The target was a stress-response A/B barrel domain-containing protein from Alphaproteobacteria.

Target sequence: MIRHIVLLKFKDSVTEADKQSIYQELDALKGHVEGIRAFHAGPNVSVETEMMRGFNDAFWFDFESAAVRDAYLVDPHHQAAGARIVAHTKGGPEGVIVVDLEI

Starting nanobody, numbered sequentially along the chain: QVQLVESGGALVQPGGSLRLSCAASGFAVKDNSMRWYRQAPGKEREWVAGIFFIGGMKSYEDSVKGRFTISRDDARNTVYLQMNSLKPEDTAVYYCAKRSNDPDDPGRLYWGQGTQVTVSS

Here is the predicted structure of the unmutated complex.
Amino acid sequence: MIRHIVLLKFKDSVTEADKQSIYQELDALKGHVEGIRAFHAGPNVSVETEMMRGFNDAFWFDFESAAVRDAYLVDPHHQAAGARIVAHTKGGPEGVIVVDLEI
Amino acid sequence: QVQLVESGGALVQPGGSLRLSCAASGFAVKDNSMRWYRQAPGKEREWVAGIFFIGGMKSYEDSVKGRFTISRDDARNTVYLQMNSLKPEDTAVYYCAKRSNDPDDPGRLYWGQGTQVTVSS
């Protein structure tokens, strides 16, 4: 199983409503990509604020396999969500960190 | 060796169009996420547009969405930025960039020399 973790540095202009709309779009991918086991999103609540480096939000998916992760990445609905995310992050892609763990 | 060479910058009137080119060498653009940045006088470089390796996803900064189009030509190993409906606030040096895949230097951006776009009456 792959845990796909995404850390986000949103622009200051991005509202909580904007974030929830983005997360709802991501959660809806369960209807388009078979093998998504879980989705979670929320604020970075670490007390180690200097170590956060401004990445104040995160989400993750649990995928059954690397093949499911690969199908997710090329799915048109994910591509639309991804483009929207990058448009809302500081420095575009610079505001996104991706970590894939095998679990 | 990675090299990026931007061209096509010019002086243009508001409402005009330009097409910027970024000729790449030392890597294949089809295998890499490619980005355009711009830097106005006295400001930080800002991301403008990207075309991403996996799936060819395109994304744009809100201020240029609907006016600018990123594309690539894999056979010429070149990335383009088509800029329409240009405004004075689009005046900047435009840079093509890619992120390093080198495990000894991860996350570093490789930049071209830039090409000047000036939008003025």

All structures and effects on binding described here were predicted by computation, and none was measured.

## Variant 1: F52V

The mutation F52V, in the binder's CDR2, improved predicted binding, and the variant became the parent. The phenylalanine had rested against target P93, whereas the smaller valine made no lasting contact. Two hydrogen bonds also disappeared, from binder Y37 to target E94 and from binder S59 to the backbone of target A83. These losses did not explain the gain.

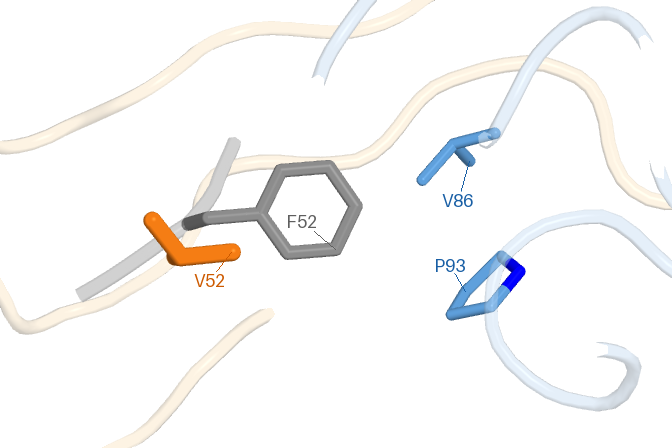
F52V beside target V86 and P93, with the old side chain in gray, the new one in orange and target residues in blue. Only one of the repeated predictions is pictured each time, with dashes for its possible hydrogen bonds; a bond that most other predictions lack is treated as absent in the text.

## Variant 2: I54P

With I54P, also in CDR2, predicted binding improved, and the mutation was kept. Isoleucine had packed against target L73, which proline only grazed. Since proline restricts the backbone, the benefit may have come from the shape of the loop more than from direct contact.

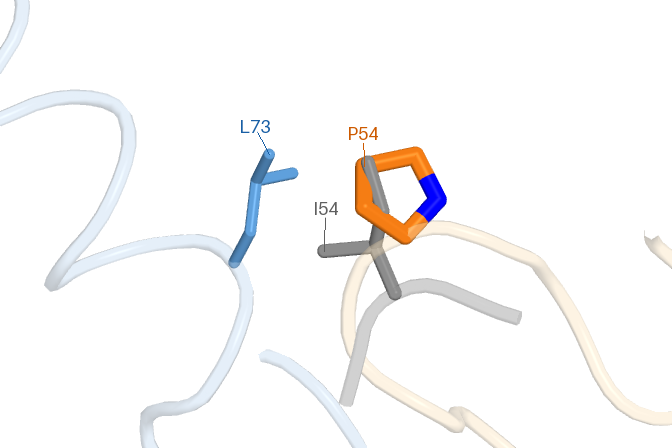
I54P next to target L73.

## Variant 3: G55Y and S59K

Together, the CDR2 mutations G55Y and S59K greatly reduced predicted binding. In the parent, the backbone of binder G55 hydrogen-bonded to target Q79, and binder S59 lay against target A83 and V86. The variant could not be placed reliably on the target. Either larger side chain might have crowded the interface, but their effects could not be separated.

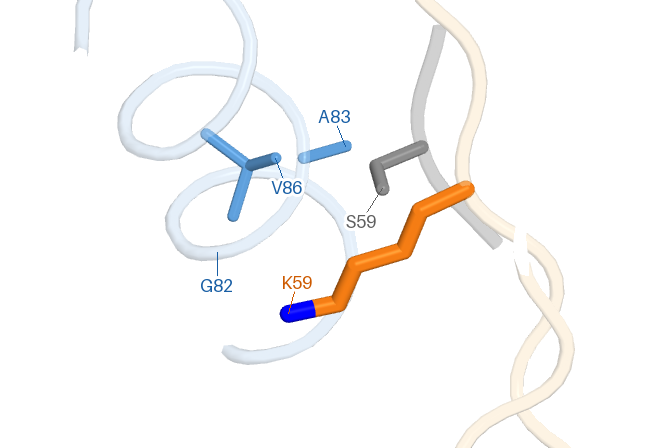
S59K with target G82, A83 and V86.

## Variant 4: G55F

G55F alone reduced predicted binding sharply. No dependable model of the complex emerged. The glycine's backbone hydrogen bond to target Q79 implied a close approach between CDR2 and a target helix, probably leaving too little room for an aromatic ring.

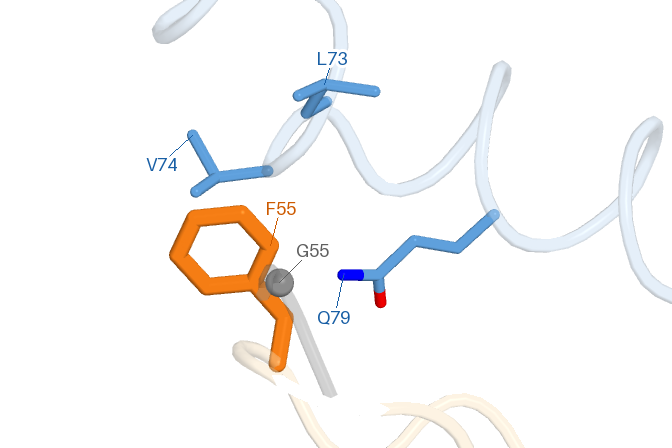
G55F near target L73, V74 and Q79.

## Variant 5: R35S, G56S and M57W

Combining R35S in CDR1 with G56S and M57W in CDR2 left predicted binding much reduced. Binder R35 had lain against target P93 and formed a salt bridge with target E94. Binder G56 had brushed target Q79, while binder M57 had covered target Q79, G82 and A83. The variant's binding position was uncertain, and both the lost charge and the added bulk were plausible causes.

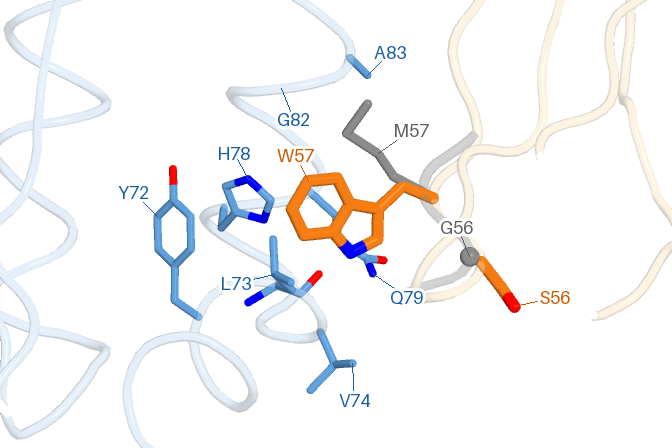
M57W and G56S, overlaid on the parent's pose, with target Y72, L73, V74, H78, Q79, G82 and A83.

## Variant 6: M34V

After M34V in CDR1, predicted binding was essentially unchanged, and the parent was retained. Neither methionine nor valine made a persistent contact with the target, consistent with a hydrophobic exchange outside the binding surface.

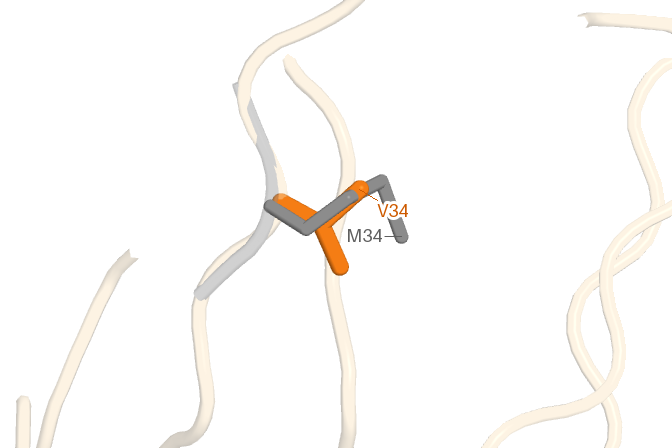
M34V, with no target residue near enough to be shown.

## Variant 7: G55I

G55I in CDR2 brought a large reduction in predicted binding. Where glycine had allowed a backbone hydrogen bond to target Q79, isoleucine gave no convincing bound arrangement. A branched aliphatic side chain thus fared like phenylalanine, suggesting that the difficulty was bulk in general.

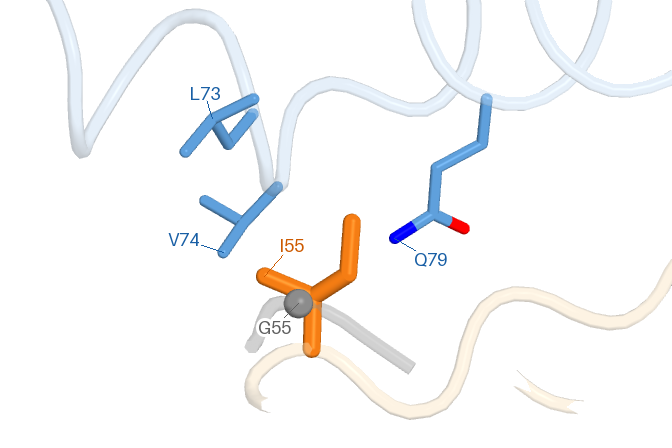
G55I alongside target L73, V74 and Q79.

## Variant 8: S33D, V52F and N101T

S33D in CDR1, the reversion V52F in CDR2 and N101T in CDR3 jointly improved predicted binding, and all three passed into the parent. Binder positions 33 and 101 had no stable target contact before or after. The restored phenylalanine packed against target V86 and P93, a nonpolar pair suited to its ring.

The hydrogen bonds from binder Y37 to target E94 and from binder S59 to the backbone of target A83 returned, and binder P54 settled against target L73. The ring offered a possible explanation, although this variant did not isolate its contribution.

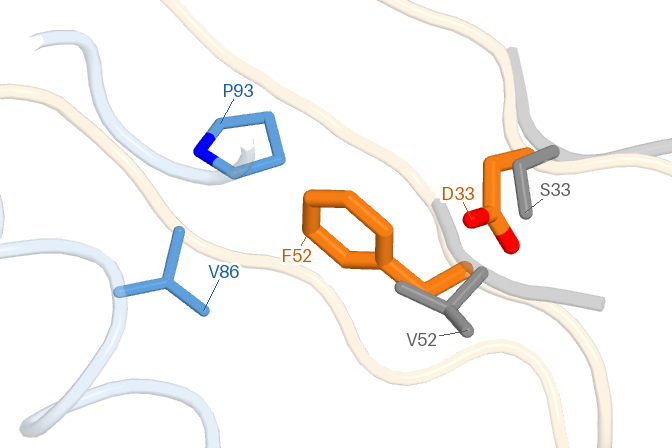
V52F and S33D, shown with target V86 and P93.

## Variant 9: M34V and L109I

When M34V in CDR1 was paired with L109I in CDR3, predicted binding improved, and both were carried forward. Binder residue 34 still lacked a lasting target contact, and binder residue 109 only skimmed target E94 as either leucine or isoleucine. M34V had been neutral in an earlier parent, which hinted at a role for L109I or the combination, but the contacts offered no explanation.

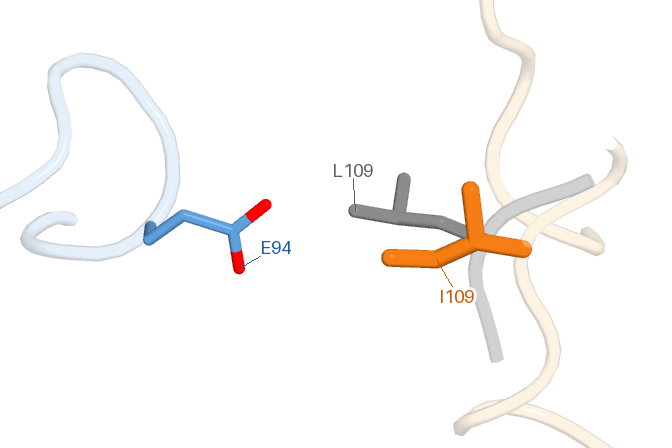
L109I near target E94.

## Variant 10: P54L and S59I

The CDR2 pair P54L and S59I strongly reduced predicted binding. Binder P54 had rested on target L73 and V74, while binder S59 had fitted against target A83 and V86 and hydrogen-bonded to the backbone of the former. The variant had no reliably modelled complex. Leucine would have relaxed the loop's restraint, and isoleucine replaced a small hydrogen-bond donor with nonpolar bulk, so either could have been responsible.

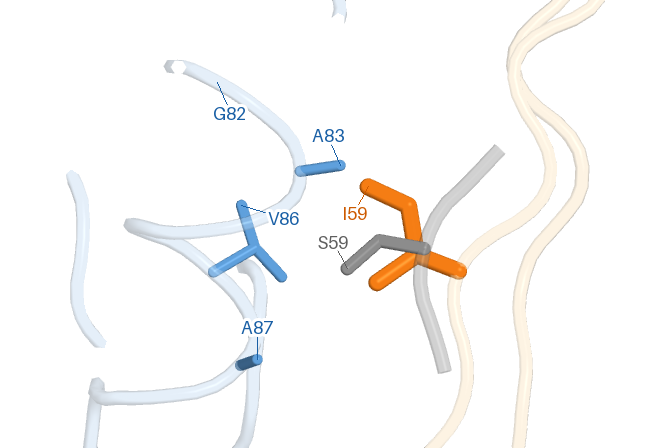
S59I among target G82, A83, V86 and A87.

## Variant 11: R99L

R99L in CDR3 left predicted binding about the same and was not adopted. The arginine had formed a salt bridge with target E94, whereas leucine made no sustained contact. The bridge from binder R35 to the same glutamate also vanished. These ion pairs apparently contributed little overall, perhaps because their attraction was offset by the cost of removing water from the charges.

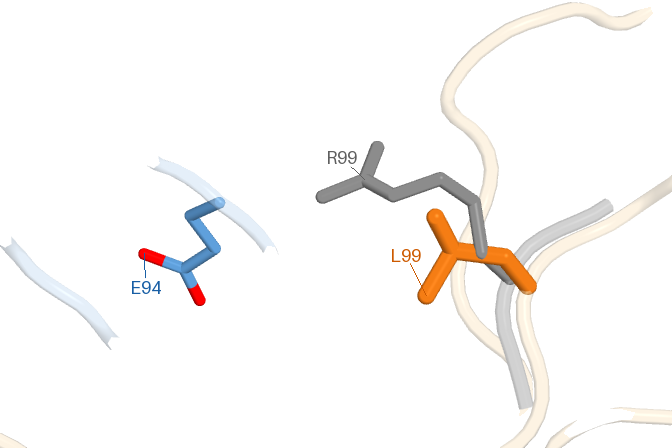
R99L beside target E94.

## Variant 12: R99F

With R99F at the same position, predicted binding was greatly reduced. Phenylalanine packed against target E94, and both salt bridges to that residue were again absent. Because leucine had lost them without evident cost, the ring itself was the likelier cause. It may have crowded the carboxylate or shielded it from water without supplying a polar partner.

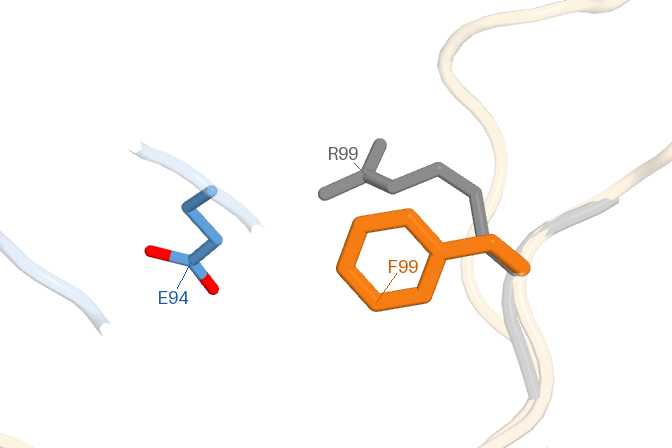
R99F with target E94.

## Variant 13: M57T

The single CDR2 mutation M57T caused a steep reduction in predicted binding. Methionine had stretched across target Q79, G82 and A83, but threonine reached only Q79 and A83 of that helix. A glycine leaves a shallow hollow on a helix surface, and the long, flexible methionine probably filled the one at target G82 in a way that the short, polar threonine could not.

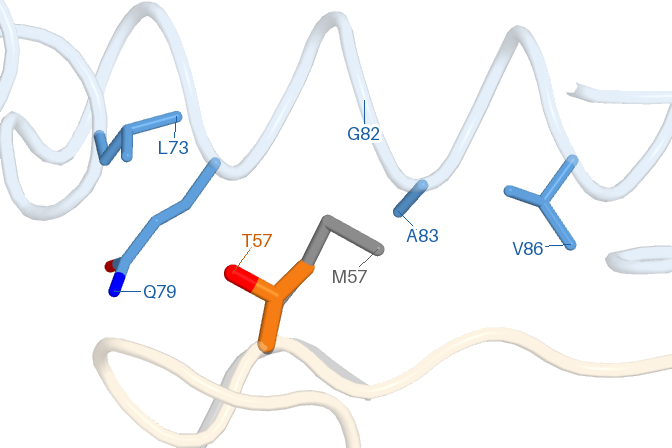
M57T with target L73, Q79, G82, A83 and V86.

## Variant 14: R99N

Following R99N in CDR3, predicted binding was effectively unchanged, so the parent kept its arginine. Asparagine did not engage the target steadily, and the salt bridges from binder R99 and R35 to target E94 were lost. Both a polar and a nonpolar replacement had now been tolerated, supporting the view that the charge at binder position 99 was dispensable.

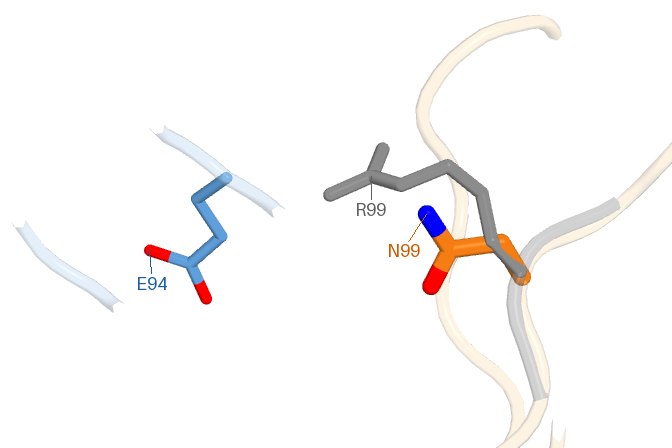
R99N next to target E94.

## Variant 15: F52G and K58R

F52G and K58R, both in CDR2, reduced predicted binding severely. Glycine gave up the ring's packing against target V86 and P93, while binder residue 58 remained in only glancing contact with target A83. Binder Y37 gained packing against target E94, but both salt bridges to that glutamate were lost, as was the hydrogen bond from binder S59 to target A83. Removal of the ring seemed the more probable cause, though K58R could not be excluded.

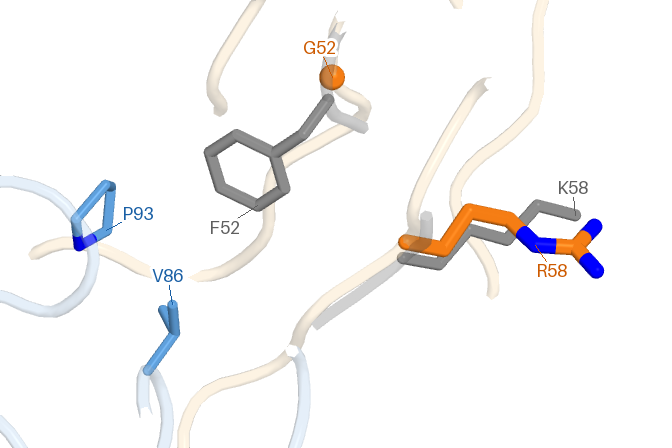
F52G and K58R, shown with target V86 and P93.

## Variant 16: F52V

Made again in the current parent, F52V greatly reduced predicted binding. Valine failed to maintain the ring's contacts with target V86 and P93. Binder P54 also lost contact with target V74, and binder S59 lost its hydrogen bond to the backbone of target A83, suggesting that the ring helped seat CDR2.

The same mutation had been favorable in the starting design. Its effect evidently depended on the surrounding sequence, although the contacts did not reveal why it reversed.

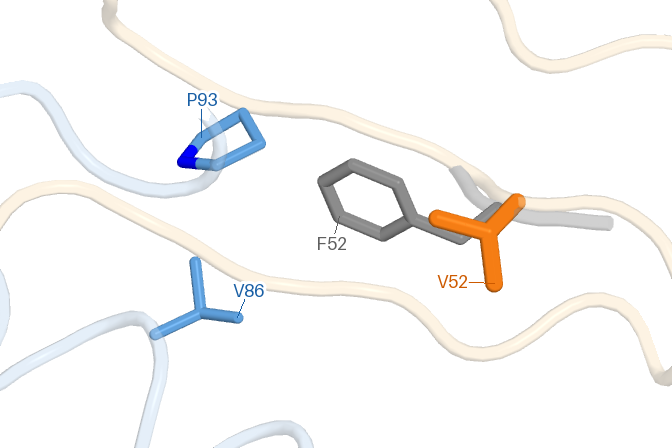
F52V near target V86 and P93.

## Variant 17: G55A

G55A in CDR2 made no appreciable difference to predicted binding and was not kept. Packing against target V74 and Q79 replaced the glycine's backbone hydrogen bond to target Q79, while binder P54 lost its contact with target V74. The exchange appeared roughly even, and the site seemed to have room for a methyl group, though not for the larger side chains tried.

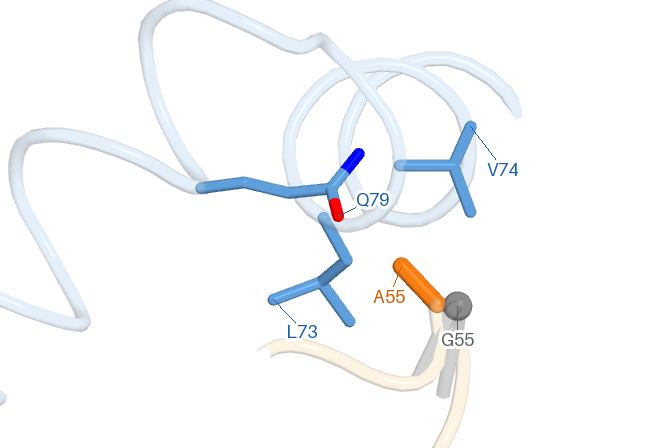
G55A beside target L73, V74 and Q79.

## Variant 18: R35V, F52L and M57L

With R35V in CDR1 and F52L and M57L in CDR2, predicted binding was heavily reduced. Valine lost both the arginine's packing against target P93 and its salt bridge to target E94. Each leucine kept the target partners of the residue it replaced, although binder P54 drew away from target V74. The loss at binder position 35 was the most visible change, but the leucines might also have fitted their partners less closely.

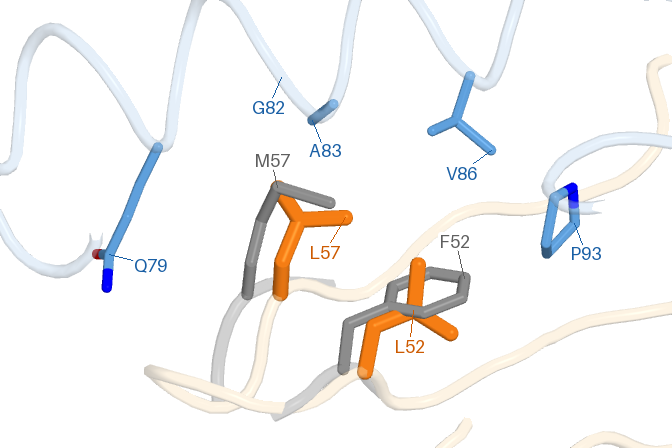
M57L and F52L with target Q79, G82, A83, V86 and P93.

## Variant 19: F52P, S59G and R99D

F52P and S59G in CDR2, together with R99D in CDR3, reduced predicted binding by a wide margin. No trustworthy bound structure was obtained. The mutations removed the ring that had met target V86 and P93, the serine that had bonded to target A83, and a positive partner of target E94. Aspartate might also have repelled that glutamate, but no single cause could be assigned.

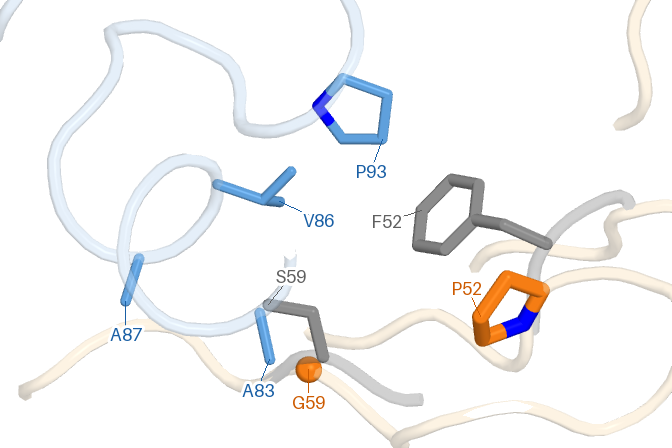
S59G and F52P with target A83, V86, A87 and P93.

## The resulting design

The best design was variant 9, which differed from the start by S33D, M34V, I54P, N101T and L109I. Its predicted binding was greatly improved over that of the starting nanobody, and its interface was modelled with confidence.

Final sequence: QVQLVESGGALVQPGGSLRLSCAASGFAVKDNDVRWYRQAPGKEREWVAGIFFPGGMKSYEDSVKGRFTISRDDARNTVYLQMNSLKPEDTAVYYCAKRSTDPDDPGRIYWGQGTQVTVSS

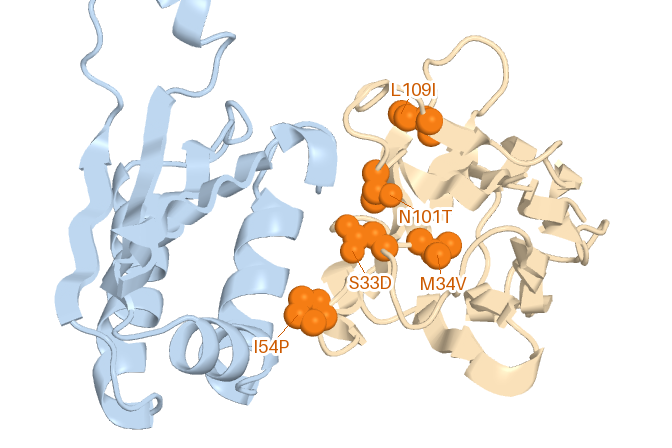
The whole final complex, with the target in pale blue, the binder in pale orange and side chains that differ from the start as orange spheres.

## What the predictions favored

The predictions favored a CDR2 fitted closely to the target's helical surface. This meant proline at binder position 54 against target L73 and V74, glycine or alanine at binder position 55 beside target Q79, and a long, flexible methionine at binder position 57 across target Q79, G82 and A83. In the final sequence context, binder position 52 called for phenylalanine against target V86 and P93. Binder S59 supplied a small hydrogen-bond donor for the backbone of target A83, although it was only ever replaced alongside other mutations.

Around target P93 and E94, the best model retained binder R35 for packing and charge pairing and binder Y37 for a hydrogen bond, while binder position 99 accepted arginine, leucine or asparagine. Binder W47 covered target V86 and G91 to P93, and binder E61 paired with target K11. The binder's framework residues Y37, W47 and E61 were never mutated, and its R35 never alone, so their individual importance remained an inference.

The clearest changes to avoid in the binder were bulk at position 55, a short polar residue at 57, phenylalanine at 99 and, once the other mutations were in place, a small side chain at 52. Overall, predicted binding to this target appeared to depend more on a close fit of shape than on the salt bridges to its E94.